# Reading a nanobody interface on excinuclease ABC subunit C

The surface we are looking at is a mostly helical patch with a short loop, where aromatic and aliphatic side chains lie among charged ones. It belongs to excinuclease ABC subunit C from the Bacteroidota/Chlorobiota group, and the binder covering it is a nanobody.

The target, possibly a single domain of the protein: MAHSVYILQSEENGRYCVGRSQNPERRVEHHNSTSTGFTARCRPWRLVFQQEFSTKDEAIQAEKLLKGWKSRKMTRYVVEGTIDLEERIGDT

The starting nanobody: EVQLVESGGGLVQPGGSLRLSCAASGSTISTGYVAWYRQAPGKGRELVAGISKSGRINYADSVKGRFTISRDNAKNTLYLQMNSLRPEDTAVYYCAFIIVDIRRDTATDYWGQGTLVTVSS

Structure prediction before any mutation:
Amino acid sequence: MAHSVYILQSEENGRYCVGRSQNPERRVEHHNSTSTGFTARCRPWRLVFQQEFSTKDEAIQAEKLLKGWKSRKMTRYVVEGTIDLEERIGDT
Amino acid sequence: EVQLVESGGGLVQPGGSLRLSCAASGSTISTGYVAWYRQAPGKGRELVAGISKSGRINYADSVKGRFTISRDNAKNTLYLQMNSLRPEDTAVYYCAFIIVDIRRDTATDYWGQGTLVTVSS
């Protein structure tokens, strides 16, 4: 089974949420129905990006890279397809 | 200083073709990500096509099969060949050059002034 990295965007305020899942679409539903705190204040969430990786380790690396960025601009470029996330993890 | 200068826009009939050019100076475009974006009146800027550092090409679904992005590294120039143009392709087209700072994991982006493409009968 492949692992995907996904990015959600809040319809309330435009903020991004990054995660890993084997089923990003189901994960979005869970975020929108069961979350608390900050995540609940940003509902509804919309799935705006997903990328499947060949191995779990690659998906973990990609998630870690995205979560480590402090730039919404870089995240937006990944969402838009301008920056290739798989290419970026290959540079490390 | 990095400069991007777009050219090739204009008025064309539906079904027509245009070729956009983006001449870059102050940096070598093969060291980063290059892309064409467009912005129609009253809409946000959207990706049209891009070339990654490794040369991987990506197209927006709305232009696949009609547009071709390419670059000429010797001339430091990015191109967009637009065929089978439709009225919905009417927009200001922007060239973008994006450099990722590996040490800081941040992006520095450069944009041209834009070139207007109008598709109208």

Residues are numbered sequentially along each chain, not by an antibody scheme. Every structure here is computed, and every effect comes from comparing predicted interfaces rather than from measurement. Each round changes the best nanobody so far, which we call the reference.

## 1. Positions 33 and 105

Predicted binding with arginine in place of Tyr33 and serine in place of Asp105 is reduced. In the reference, Tyr33 in CDR1 rests on the target's Ile83 and hydrogen-bonds to Glu87, while Asp105 in CDR3 touches Trp69 and pairs with Arg88. The variant cannot be placed reliably, and either change could be responsible.

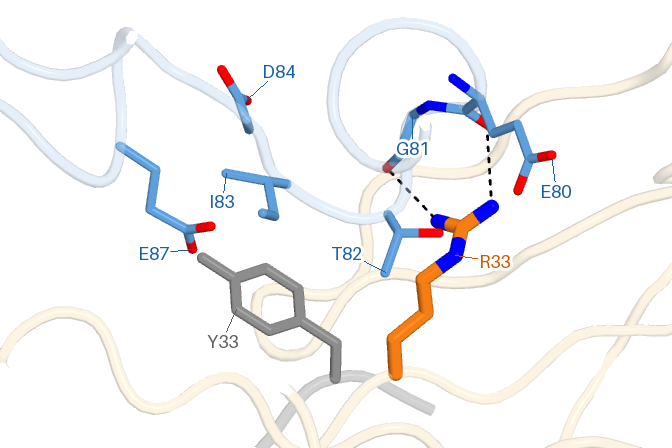
Arginine in place of Tyr33 near Ile83 and Glu87, with the old side chain gray, the new one orange and target residues blue. Here and below, any dashes link polar atoms that lie close in one sampled model; the text follows the consensus of the predictions, so the two can differ.

## 2. Position 107

With glutamine in place of Ala107, the design is predicted to fall far below the reference. This CDR3 alanine lies against the target's Met74 and Tyr77. No dependable pose emerges, perhaps because a long polar side chain fits that greasy spot poorly.

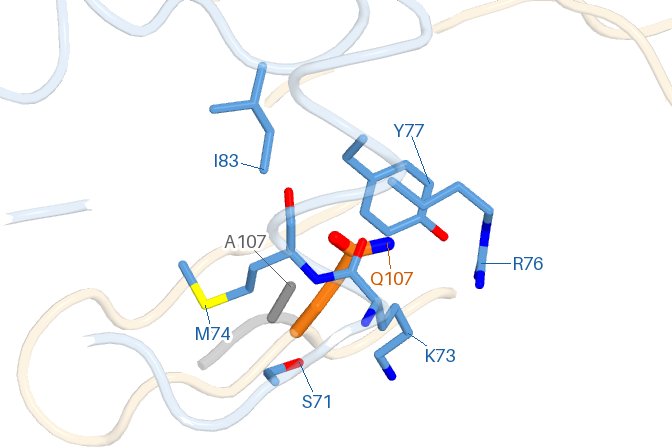
Glutamine in place of Ala107, overlaid on the earlier pose near Met74 and Tyr77.

## 3. Position 109

Put simply, isoleucine in place of Asp109 is expected to loosen the binder's grip. This CDR3 aspartate lies against the target's Lys73 and Tyr77, forming a salt bridge with the first and a hydrogen bond with the second. Isoleucine's side chain can make neither bond, and the pose becomes uncertain.

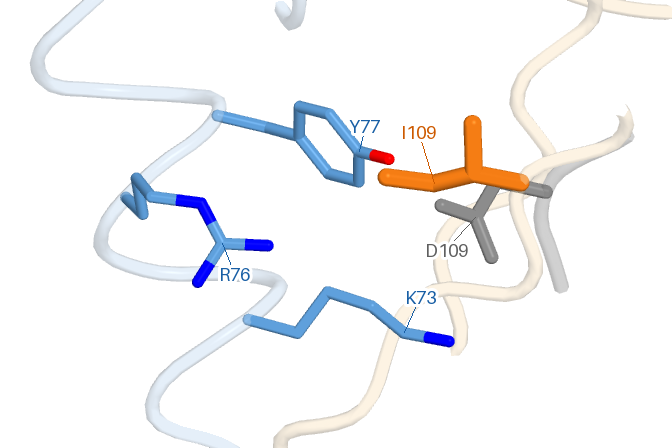
Isoleucine in place of Asp109, overlaid on the earlier pose near Lys73 and Tyr77.

## 4. Position 107

Predicted binding with valine in place of Ala107 is improved. Valine keeps the target's Met74 and Tyr77 and also reaches Lys73, so a little more hydrocarbon seems to fill the space better. Elsewhere, the binder's Arg45, Leu47 and Ile102 gain packing, while Tyr33 loses its bond to the target's Glu87. This becomes the reference.

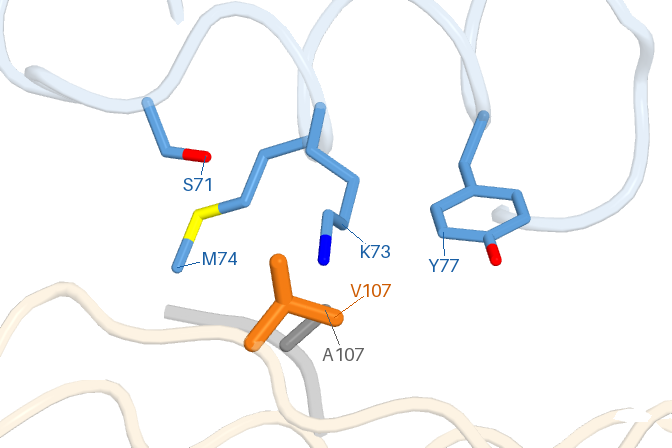
Valine in place of Ala107, beside Lys73, Met74 and Tyr77.

## 5. Position 109

With serine in place of Asp109, the design is predicted to trail the reference by a wide margin. Short and uncharged, serine keeps no lasting contact with the target. The binder shifts, and its framework Tyr37 lets go of the target's Glu80, suggesting that the aspartate helps set the whole pose.

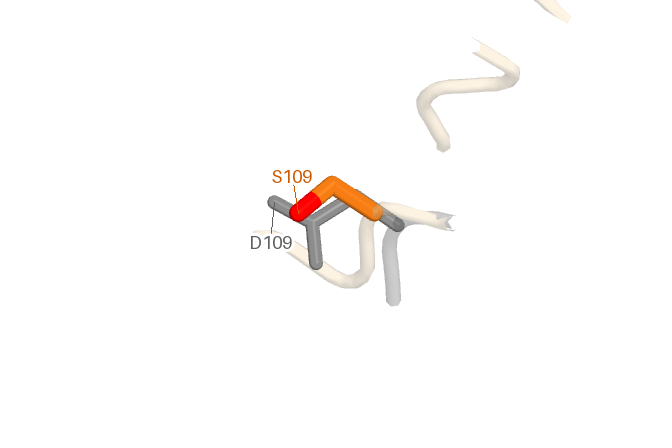
Serine in place of Asp109, with the old binder overlaid on the new pose and no target residue near enough to draw.

## 6. Position 52

Threonine in place of Ser52 should, by prediction, leave the binder sticking about as before. This CDR2 position keeps its hydroxyl and its hydrogen bond to the target's Glu87. It adds packing there, while the binder's Arg45 loses packing on Arg76. The reference stays.

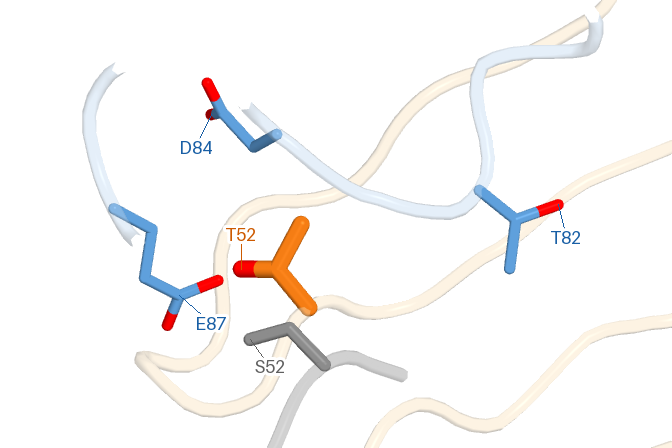
Threonine in place of Ser52, near Thr82, Asp84 and Glu87.

## 7. Positions 105 and 109

Predicted binding with serine in place of Asp105 and glutamate in place of Asp109 is sharply reduced. Serine still touches the target's Trp69 but loses a hydrogen bond to the Lys70 backbone. Glutamate keeps the bonds to Lys73 and Tyr77, yet the binder's Arg45 loses its salt bridge with Glu80. We cannot divide the cost between the changes.

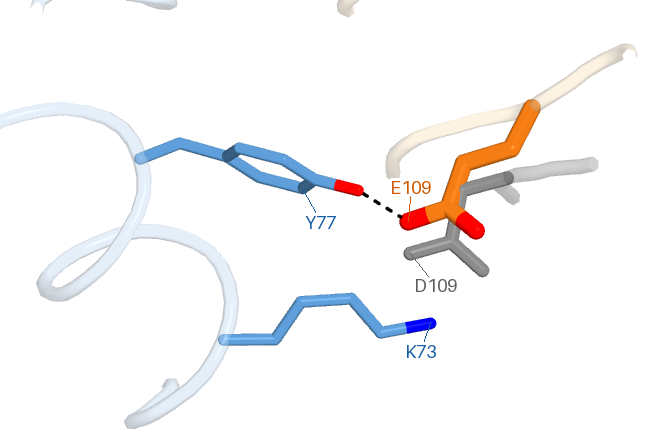
Glutamate in place of Asp109, beside Lys73 and Tyr77.

## 8. Positions 56 and 109

With asparagine in place of Arg56 and glutamate in place of Asp109, the design is predicted to underperform badly. Neutral asparagine cannot reproduce this CDR2 arginine's salt bridge with the target's Asp84, and glutamate lengthens the acid facing Lys73. With no reliable pose, either may matter.

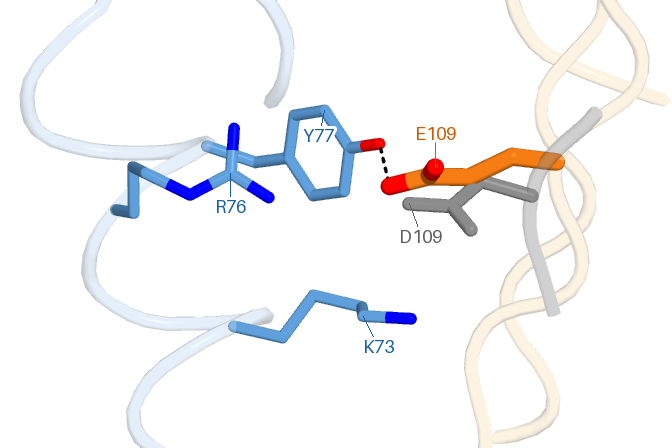
Glutamate in place of Asp109, near Lys73, Arg76 and Tyr77.

## 9. Position 109

In short, glycine in place of Asp109 is expected to make the binder stick much less tightly. Without a side chain, the links to the target's Lys73 and Tyr77 vanish. As with serine, the binder moves and its Tyr37 releases Glu80, and new CDR1 and CDR2 contacts evidently do not compensate.

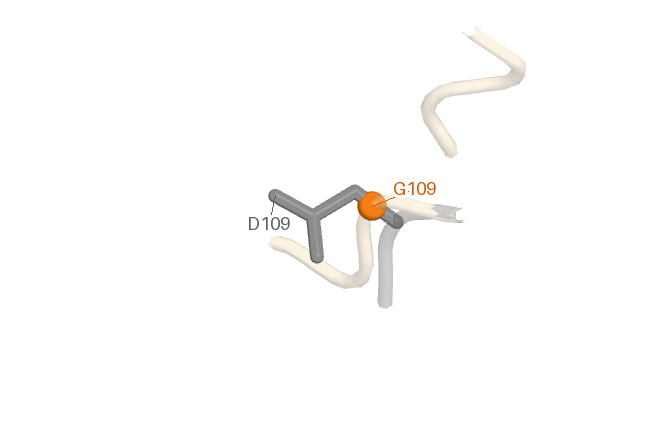
Glycine in place of Asp109, with the old binder overlaid on the new pose and no target residue within drawing range.

## 10. Positions 52 and 109

Predicted binding with leucine in place of Ser52 and tryptophan in place of Asp109 is greatly reduced. Leucine lacks the hydroxyl that bonds to the target's Glu87, and tryptophan brings bulk but no charge to Lys73. Both are plausible causes, and the pose is unresolved.

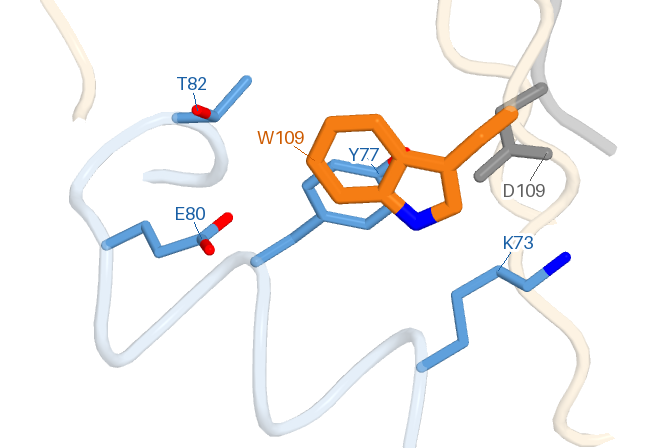
Tryptophan in place of Asp109, overlaid on the earlier pose near Lys73 and Tyr77.

## 11. Position 106

With isoleucine in place of Thr106, the design is predicted to roughly match the reference. Either CDR3 side chain only grazes the target's Met74, so extra hydrocarbon probably has little to work with. The binder's Val100 gains packing on Met74, but we keep the reference.

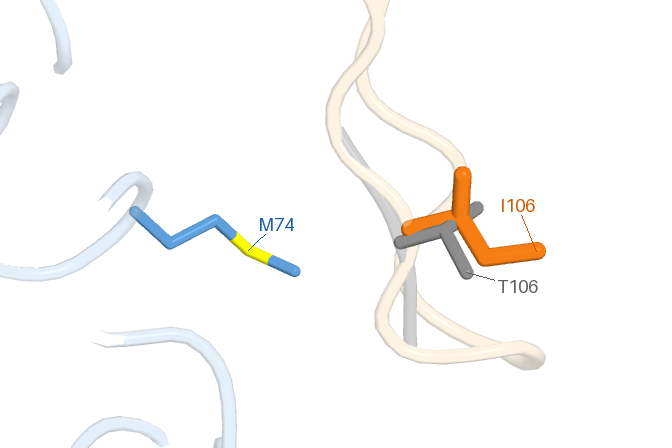
Isoleucine in place of Thr106, near Met74.

## 12. Positions 56 and 100

Tyrosine in place of Arg56 and methionine in place of Val100 are expected to loosen the grip considerably. Tyrosine gives up the charge paired with the target's Asp84. Methionine lengthens a CDR3 side chain that just brushes Met74, Ile83 and Arg88. There is no trustworthy pose to tell us which matters.

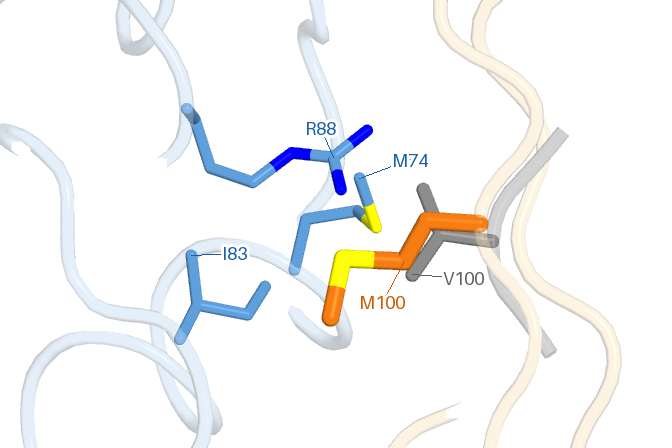
Methionine in place of Val100, near Met74, Ile83 and Arg88.

## 13. Positions 103 and 107

Predicted binding with tyrosine in place of Arg103 and alanine in place of Val107 is reduced. Position 103 in CDR3 has no stable target contact either way. Alanine keeps only the target's Met74, losing Lys73 and Tyr77. Given round 4, removing valine is the likelier cause.

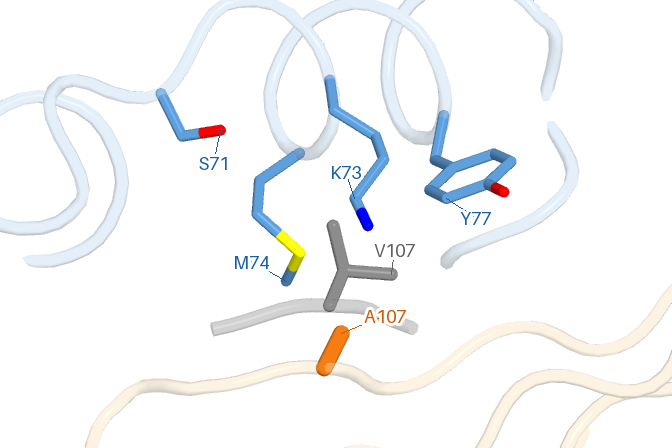
Alanine in place of Val107, near Lys73, Met74 and Tyr77.

## 14. Positions 33 and 102

With arginine in place of Tyr33 and aspartate in place of Ile102, the design is predicted to rank far below the reference. There, Tyr33 leans on the target's Thr82 and Ile83 and hydrogen-bonds to Arg88, which Ile102 in CDR3 also touches. A new arginine might repel Arg88, but the variant's placement is too uncertain to say.

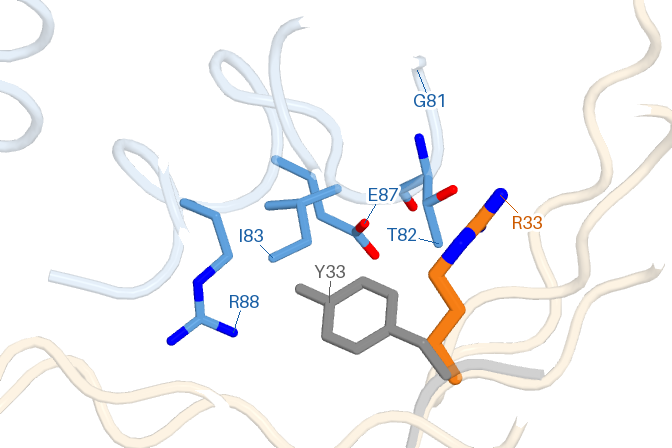
Arginine in place of Tyr33, overlaid on the earlier pose near Thr82, Ile83 and Arg88.

## 15. Positions 54 and 102

Put simply, tyrosine in place of Ser54 and aspartate in place of Ile102 are predicted to tighten the grip. In CDR2, tyrosine trades serine's hydrogen bonds to the target's Glu87 for packing on Glu87 and Asp91, plus a hydrogen bond to Asp91. Aspartate replaces packing on Arg88 with a salt bridge. Either or both may help, and both enter the new reference.

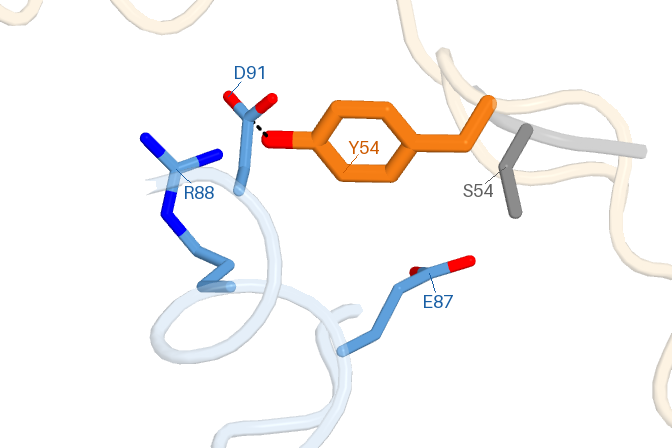
Tyrosine in place of Ser54, beside Glu87, Arg88 and Asp91.

## 16. Positions 33 and 101

Predicted binding with phenylalanine in place of Tyr33 and threonine in place of Asp101 is much reduced, with no convincing pose. Phenylalanine keeps a ring for the target's Ile83 but lacks a hydroxyl for Arg88. Asp101 has no persistent target contact, which points toward position 33, although it could be shaping CDR3.

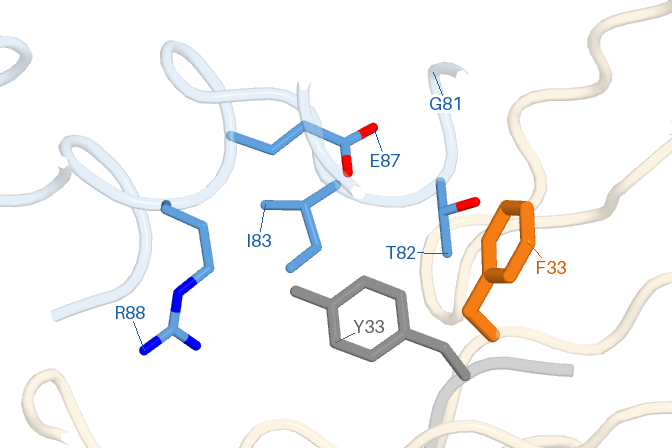
Phenylalanine in place of Tyr33, near Ile83, Glu87 and Arg88.

## 17. Position 54

With phenylalanine in place of Tyr54, the design is predicted to be about level with the reference. The ring still lies on the target's Glu87 and Asp91, so the lost hydrogen bond to Asp91 appears dispensable. Tyrosine stays.

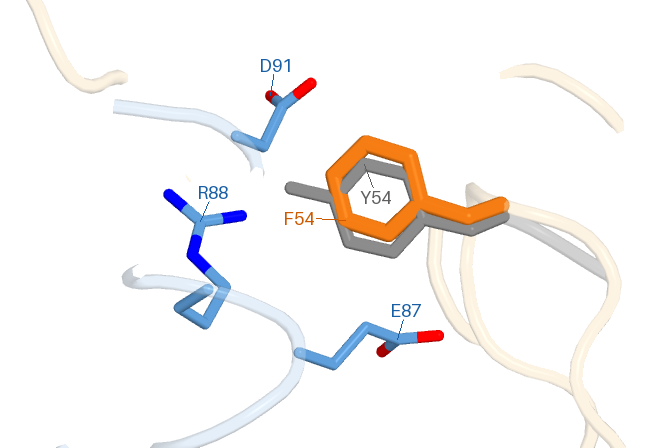
Phenylalanine in place of Tyr54, beside Glu87, Arg88 and Asp91.

## 18. Position 109

Glutamate in place of Asp109 is expected to make the binder stick less tightly. It keeps the hydrogen bond to the target's Tyr77 but loses the Lys73 salt bridge, and the binder's Tyr37 and Val107 stop packing on Tyr77. Even with the same charge, an extra methylene seems to disturb the fit.

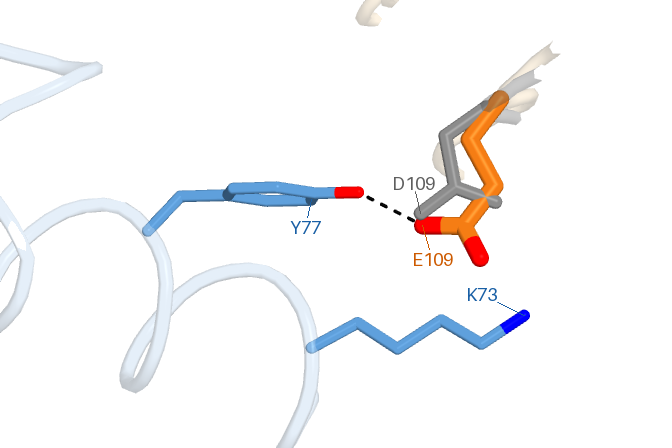
Glutamate in place of Asp109, near Lys73 and Tyr77.

## What this target wants

The best design comes from round 15 and carries Tyr54, Asp102 and Val107. It is predicted to bind far better than the starting nanobody, with moderate confidence in the modelled interface.

Its sequence: EVQLVESGGGLVQPGGSLRLSCAASGSTISTGYVAWYRQAPGKGRELVAGISKYGRINYADSVKGRFTISRDNAKNTLYLQMNSLRPEDTAVYYCAFIIVDDRRDTVTDYWGQGTLVTVSS

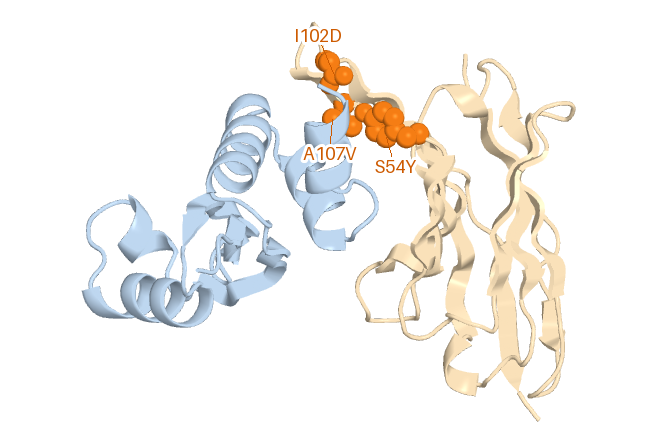
The final complex, with the target pale blue, the binder pale orange and side chains that differ from the start as orange spheres.

The predictions favor a binder anchored around the target's Lys73, Met74 and Tyr77, with aspartate at 109 and a compact hydrophobic valine at 107. Toward the target's Glu87, Arg88 and Asp91, they favor an aromatic ring at 54 together with aspartate at 102, and accept serine or threonine at 52. The binder's framework contributes too, with Tyr37 and Arg45 holding the target's Glu80.

They argue against glutamine at 107 and every replacement tried at 109, even glutamate. Keeping the binder's Tyr33, Arg56 and Asp105 also looks prudent, though that evidence comes only from paired changes.